Designing a minibinder for RPA-interacting protein

The target is a mammalian RPA-interacting protein. Its site is mostly helical, with oily side chains set among acidic ones, and our binder is a helical protein of 87 residues.

Target sequence: MAESLRSPRRSLYKLVGSPPWKEAFRQRCLERMRNSRDRLLNRYRQAGSSGPGNSQNSFLVQEVMEEEWNALQSVENCPEDLAQLEELIDMAVLEEIQQELINQEQSIISEYEKSLQFDEKCLSIMLAEWEANPLICPVCTKYNLRITSGVVVCQCGLSIPSHSSELTEQKLRACLEGSINEHSAHCPHTPEFSVTGGTEEKSSLLMSCLACDTWAVIL

Starting binder: MDLVDRLIDRQEQVFLHHLDRVRRKFEERGYSFDDDDELRRQIRRLLAFMRRNFKAGRLEEFLRRLGVKEGELIEIIERHRDDIESN

Folding the sequences together gives this model.
């Protein structure tokens, strides 16, 4: 019989097992901030090292909260629900949510900066690996290529003069790797390299593939 | 798709989207490019080289030099995918 004396307030307790309006508003603000990442980062980049503008200690928090407040006022909820929400609003609750959004904003910015550092360091290490990789002679496949006085040489006897401006090992590597990669995009077979030309000052490096009947002058 | 391919695909998207920054890094090392298409080809050559190295078992050494653990790498890659899916 004690259970039959439960008031409508007891039924409301079971329905209130849902989050209060504070938690719903909080979650919607956090979600809106996540969906505004691009807007936030654009303002952060424009501000540079000087921080947020002359407003709050934040880039977007006030706008996010205002947008969600306005969305609640225009959402499917009836006017009595809005009146109840306005009666329950406590400035301390709003200040707590504001601080959480400031913390989220700083977390997004921190993750962005970590991503920038990651990408810069990736490129630096990749370039170091690229430049440290020995450039093996493609004709003999045994010894390293060297550039001496504008001439590409190998211990195997290869000697190909450079025909233009200063040839660097970096440019030679890019040329050889680029040719092989372009070929491999359209043909699974390994190309061959040979020296052509009849004179010591007019020798050229030729790449060819017997399977697809393509060829190109590399140097 | 394995972790190597995910990392390389992400780095390609990032580098090709930020050509000005990538160009500066190459130029600091003595490279020069006539136009953006030449730079894009060079980026793809670099990433193809790195993909081969990583598939040959050198990814862990790369992460150690980078100072990033595998779990951190996965988080970075998944954040990039979340950004794409949210658009």
């Amino acid at each position: 019989m004690a259970e039959s004396l439960r008031s409508p307030r007891r039924s409301l307790y079971k329905l209130v097992g849902s989050p209060p309006w504070k938690e719903a508003f909080r979650q919607r603000c956090l979600e809106r901030m996540r969906n505004s990442r691009d807007r936030l980062l654009n303002r952060y980049r424009q501000a540079g090292s000087s921080g947020p503008g002359n407003s709050q200690n934040s880039f977007l928090v006030q706008e996010v909260m205002e947008e969600e407040w306005n969305a609640l006022q225009s959402v499917e909820n009836c006017p009595e629900d809005l009146a109840q929400l306005e009666e329950l609003i406590d400035m301390a609750v709003l200040e707590e949510i504001q601080q959480e959004l400031i913390n989220q904003e700083q977390s997004i910015i921190s993750e962005y900066e970590k991503s920038l550092q990651f990408d810069e360091k990736c490129l630096s290490i990749m370039l170091a690996e690229w430049e440290a990789n020995p450039l093996i002679c493609p004709v003999c496949t045994k010894y390293n290529l060297r550039i001496t006085s504008g001439v590409v040489v190998c211990q195997c006897g290869l000697s190909i003069p450079s025909h233009s401006s200063e040839l660097t090992e970096q440019k030679l590597r890019a040329c050889l790797e680029g040719s092989i990669n372009e070929h491999s995009a359209h043909c699974p077979h390994t190309p061959e390299f040979s020296v052509t030309g009849g004179t010591e000052e007019k020798s050229s490096l030729l790449m060819s593939c017997l399977a697809c009947d393509t060829w190109a002058v590399i140097l | 798709m394995d972790l190597v391919d995910r990392l390389i695909d992400r780095q390609e998207q990032v580098f090709l989207h930020h050509l000005d920054r990538v160009r500066r890094k190459f130029e600091e090392r003595g490279y020069s490019f006539d136009d953006d298409d030449e730079l894009r080809r060079q980026i793809r050559r670099l990433l193809a080289f790195m993909r081969r190295n990583f598939k040959a078992g050198r990814l862990e050494e790369f992460l150690r030099r980078l100072g990033v653990k595998e779990g951190e790498l996965i988080e970075i890659i998944e954040r990039h995918r979340d950004d794409i899916e949210s658009n």

Every structure and outcome here comes from computational prediction, with nothing measured at the bench. Each candidate makes swaps in the parent sequence, the best binder so far.

Binder Leu7 rests against the target's Phe118. Does Leu7 to Tyr make a better binder? No, it is predicted to be no different. Tyrosine meets target Met126 instead, apparently trading one oily contact for another.

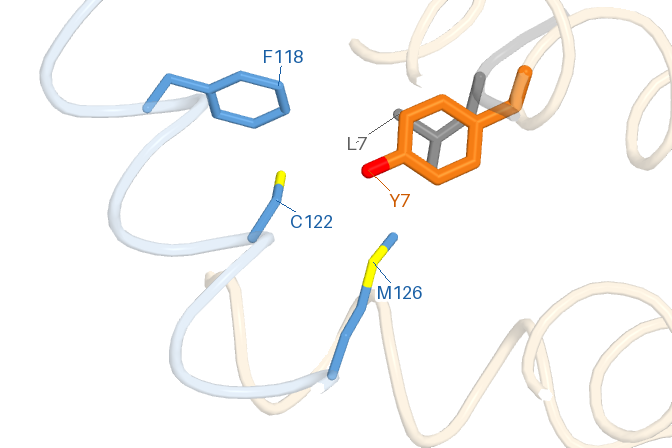
Leu7 to Tyr, with the old side chain gray, the new one orange, and target Phe118, Cys122 and Met126 blue. Only one of the repeated predictions is pictured each time, with dashes for its possible hydrogen bonds; the discussion ignores those that don't recur across predictions.

Binder Tyr31 touches target Glu131 and Gln170, while Phe49 lies against target Glu129, Trp130 and Asn133. Do Tyr31 to His and Phe49 to Trp improve recognition? No; predicted recognition is unaffected. Histidine only grazes Glu131, and the larger tryptophan keeps the same partners.

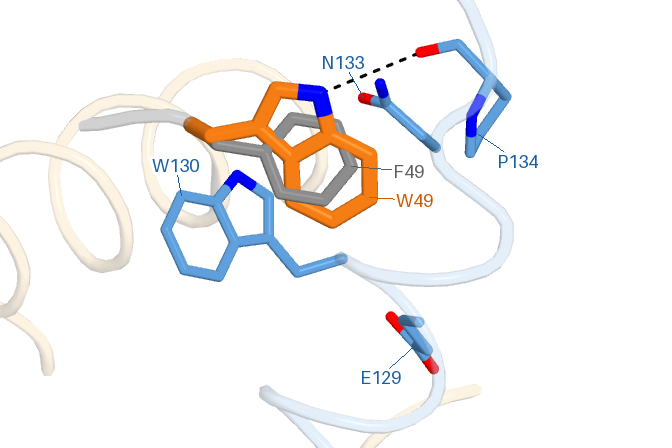
Phe49 to Trp beside target Glu129, Trp130 and Asn133.

Binder Arg10 touches target Ser115 and Phe118 and forms a salt bridge with Asp119. How does Arg10 to Tyr stack up against the parent sequence? Roughly level in predicted binding. A hydrogen bond to Asp119 and added packing nearby may offset the lost contacts.

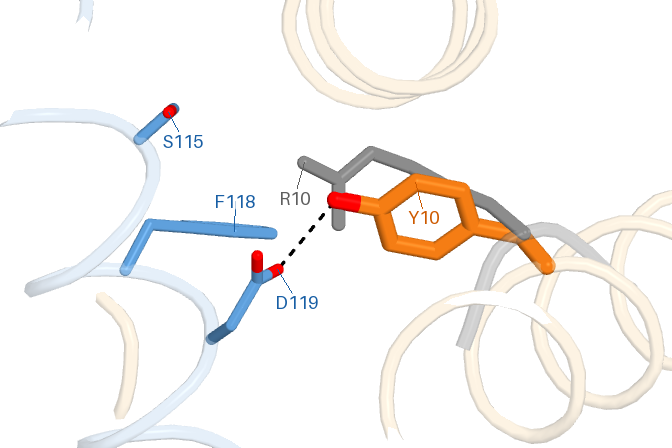
Arg10 to Tyr beside target Ser115, Phe118 and Asp119.

Binder Asp83 pairs with the target's positive Arg37. Does Asp83 to Tyr give a tighter hold? Seemingly not; the modelled grip stays similar. Tyrosine leans on Arg37 and hydrogen-bonds to target Asp38, probably an even exchange.

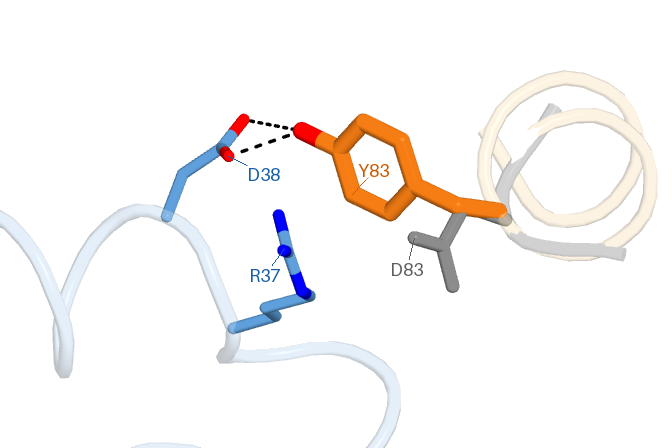
Asp83 to Tyr beside target Arg37 and Asp38.

Binder Gln11 hydrogen-bonds to target Asp119. Does Gln11 to Glu make the binder better? No, computed binding is much the same. Glutamate puts a like charge near Asp119, but new packing against target Cys122 may compensate.

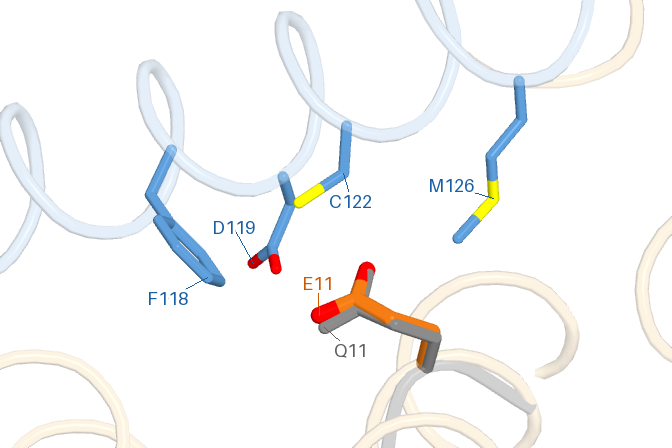
Gln11 to Glu beside target Asp119, Cys122 and Met126.

Return to binder Tyr31, in a loop touching target Glu131 and Gln170. Does Tyr31 to His alone improve recognition? No; modelled recognition holds steady. Histidine preserves the hydrogen bond to Glu131, though the Gln170 contact goes.

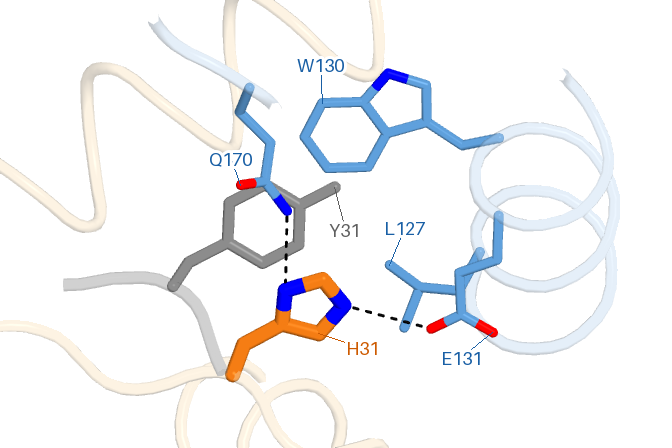
Tyr31 to His beside target Glu131 and Gln170.

Binder Arg45 hydrogen-bonds to the backbone of target Ala174 and touches Gly178, while binder Arg79 pairs with target Glu111. Where do Arg45 to His and Arg79 to Leu leave this candidate? About level with the parent sequence in predicted binding. Histidine keeps the Gly178 contact and leucine merely brushes target Arg37, suggesting that both lost polar links are dispensable.

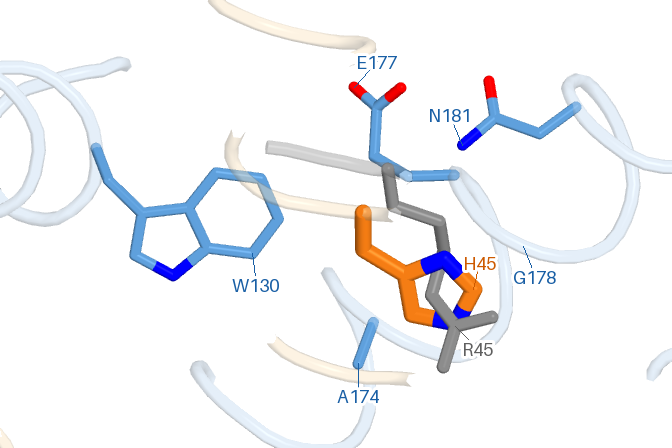
Arg45 to His beside target Ala174 and Gly178.

Binder Arg45 still meets target Ala174 and Gly178, and Leu47, on the same binder helix, touches target Met126. Do Arg45 to Pro and Leu47 to Met tighten the hold? Seemingly yes, by prediction. Proline sits against Ala174, methionine stays on Met126, and binder Gln11 and Phe15 also reach Met126. Better packing around that oily side chain may help, though neither swap can be credited alone. This candidate replaces the starting design as the parent sequence.

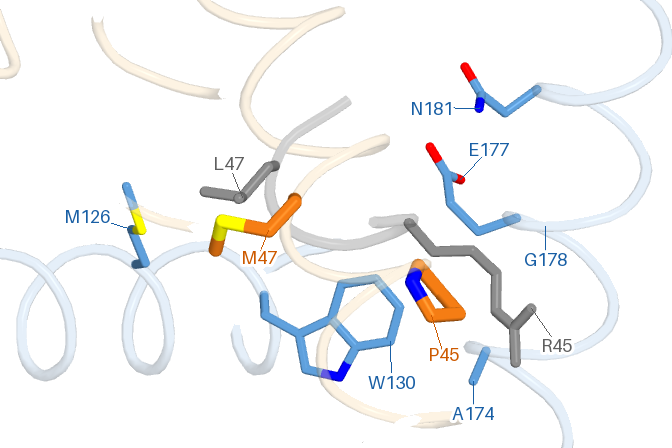
Arg45 to Pro and Leu47 to Met beside target Met126, Trp130 and Ala174.

Binder Gln11 now contacts target Asp119, Cys122 and Met126, sharing the last with binder Met47. Do Gln11 to Asn and Met47 to Ala make a better binder? No, a far worse one is predicted. Neither shorter side chain keeps a stable contact, and the binder shifts. Reach probably matters at one or both positions.

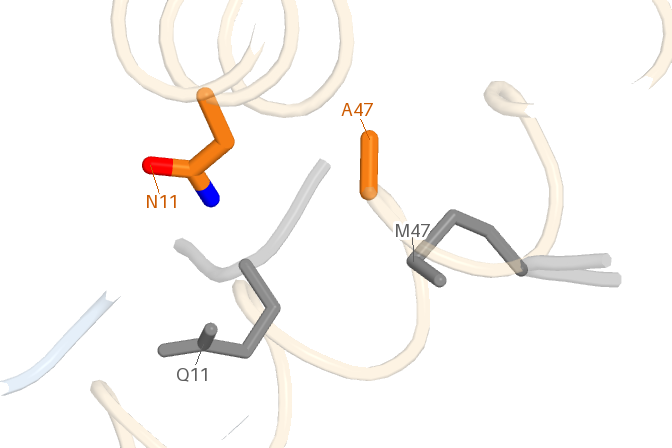
Gln11 to Asn and Met47 to Ala, with no target residue near enough to draw.

Binder Ala48 touches target Asn181, and Met50 lies against target Met126 and Glu129. Do Ala48 to Val and Met50 to Glu improve recognition? No, predicted recognition worsens sharply. Valine only skims target Ser184, while glutamate gives up methionine's packing and approaches negative Glu129. Lost packing and repulsion are plausible causes, although valine may contribute.

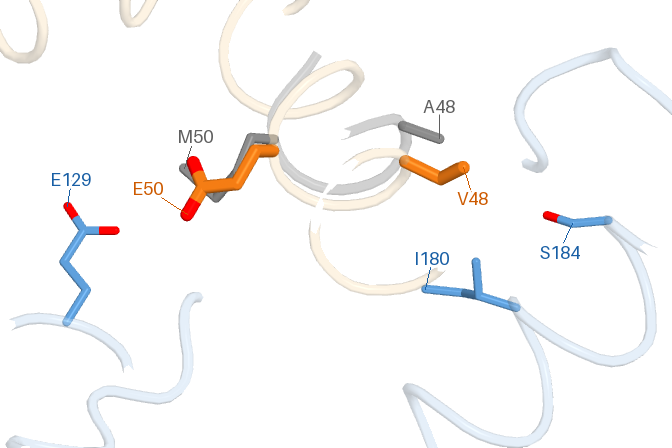
Ala48 to Val and Met50 to Glu beside target Glu129, Ile180 and Ser184.

Binder Leu7 meets target Phe118, and Phe62 covers target Cys122, Ile125 and Met126. How do Leu7 to Tyr and Phe62 to Tyr compare with the parent sequence? Roughly level in computed binding. Tyr7 makes only glancing contact, but Tyr62 retains Ile125 and Met126, so much of the packing survives.

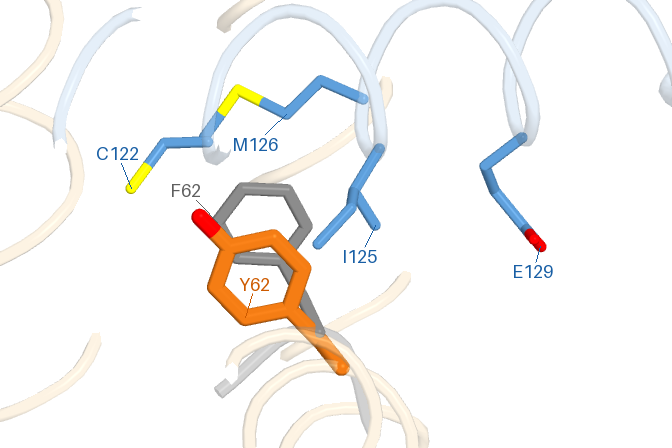
Phe62 to Tyr beside target Cys122, Ile125 and Met126.

Binder Pro45 rests on target Ala174. Does Pro45 to Thr hold the target more tightly? Seemingly yes; the predicted grip strengthens. Threonine nestles against target Trp130, Glu177 and Gly178. That broader fit may explain the gain, as may restoring the backbone hydrogen-bond donor that proline denies a helix. Thr45 joins Met47 in the parent sequence.

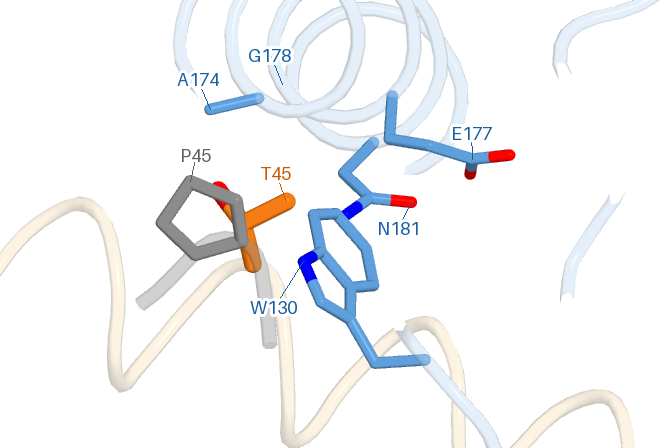
Pro45 to Thr beside target Trp130, Glu177 and Gly178.

With Thr45 on that patch, binder Leu66 contacts target Phe118, Lys121, Cys122 and Ile125. Do Thr45 to Arg and Leu66 to Ala make the binder better? No, it is predicted to be far worse. Arginine touches only target Ala174, and alanine scarcely reaches leucine's partners. Both positions lose packing, so either or both could be responsible.

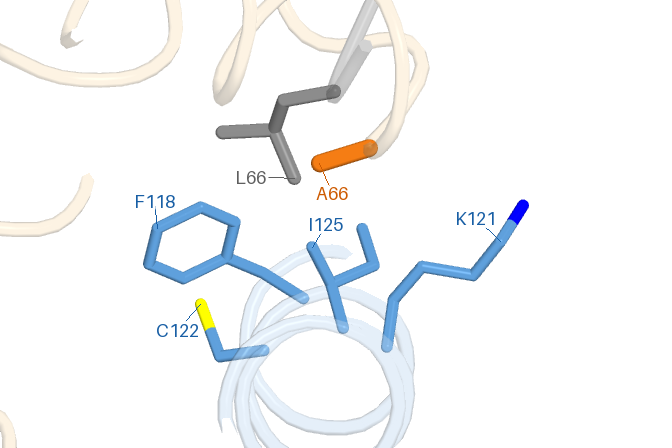
Leu66 to Ala beside target Phe118, Lys121, Cys122 and Ile125.

Binder Lys25 touches target Leu123, and Phe62 still covers target Cys122, Ile125 and Met126. Do Lys25 to His and Phe62 to Asp confer improved recognition? No; computed recognition is essentially unchanged. Histidine keeps Leu123 and hydrogen-bonds to target Ser124, while aspartate finds no lasting partner. The contacts do not readily explain why losing the ring costs so little.

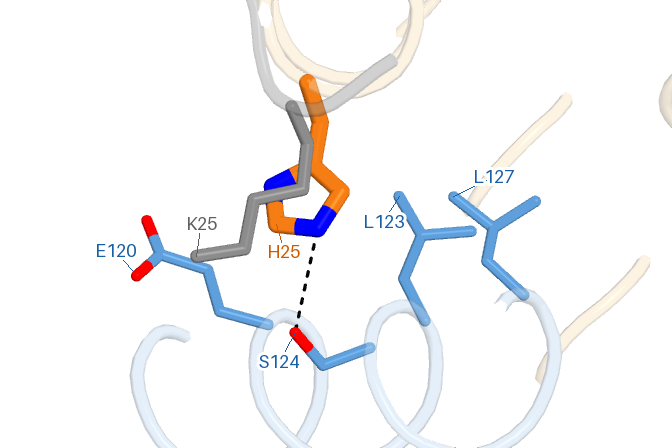
Lys25 to His beside target Leu123 and Ser124.

Binder Tyr31 now hydrogen-bonds to target Glu131 and Gln170. How does Tyr31 to Asp stack up? About even with the parent sequence in predicted binding. Aspartate touches Gln170 but makes neither bond, suggesting that those bonds contribute little.

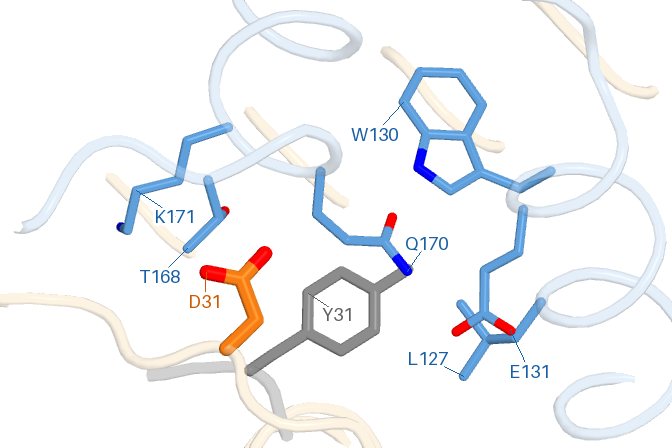
Tyr31 to Asp beside target Glu131, Gln170 and Lys171.

Binder Arg65 leans on target Ile125 and forms a salt bridge with Glu129. Does Arg65 to Pro tighten the hold? Seemingly not; the modelled grip stays similar. Proline keeps Ile125 and takes over binder Leu66's backbone hydrogen bond to target Lys121. The salt bridge appears expendable.

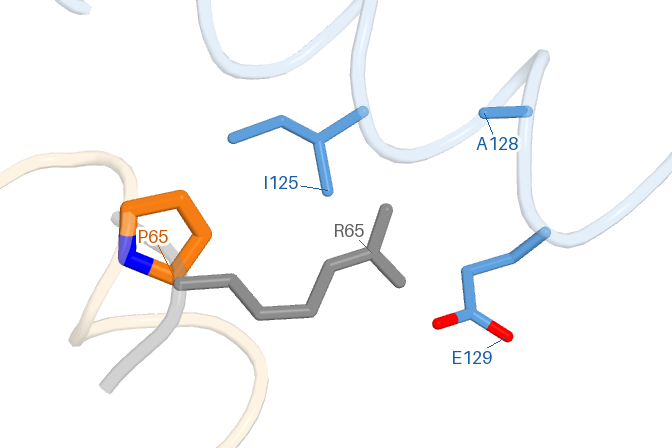
Arg65 to Pro beside target Ile125, Ala128 and Glu129.

The best design overall carries Arg45 to Thr and Leu47 to Met. It is predicted to bind far better than the starting design, with a confidently modelled interface.

Final binder: MDLVDRLIDRQEQVFLHHLDRVRRKFEERGYSFDDDDELRRQIRTLMAFMRRNFKAGRLEEFLRRLGVKEGELIEIIERHRDDIESN

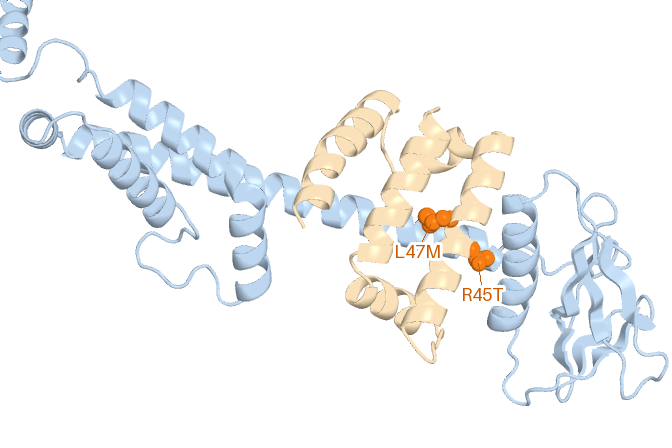
The final complex, with the target pale blue, the binder pale orange, and the changed side chains, Thr45 and Met47, as orange spheres.

So what does this target want? The predictions favor packing along its oily stretch from Phe118 to Trp130, especially around Met126. On the binder, they favor compact threonine at position 45, methionines at 47 and 50, glutamine's reach at 11, small alanine at 48 and leucine's bulk at 66. Only threonine's benefit is isolated; the rest is inferred from paired swaps.

The predictions argue against shortening binder positions 11 and 47 together, combining valine at 48 with an acid at 50, or combining arginine at 45 with alanine at 66. Several salt bridges and the hydrogen bonds of binder Tyr31 appear negotiable, and the added aromatic rings bring no predicted gain.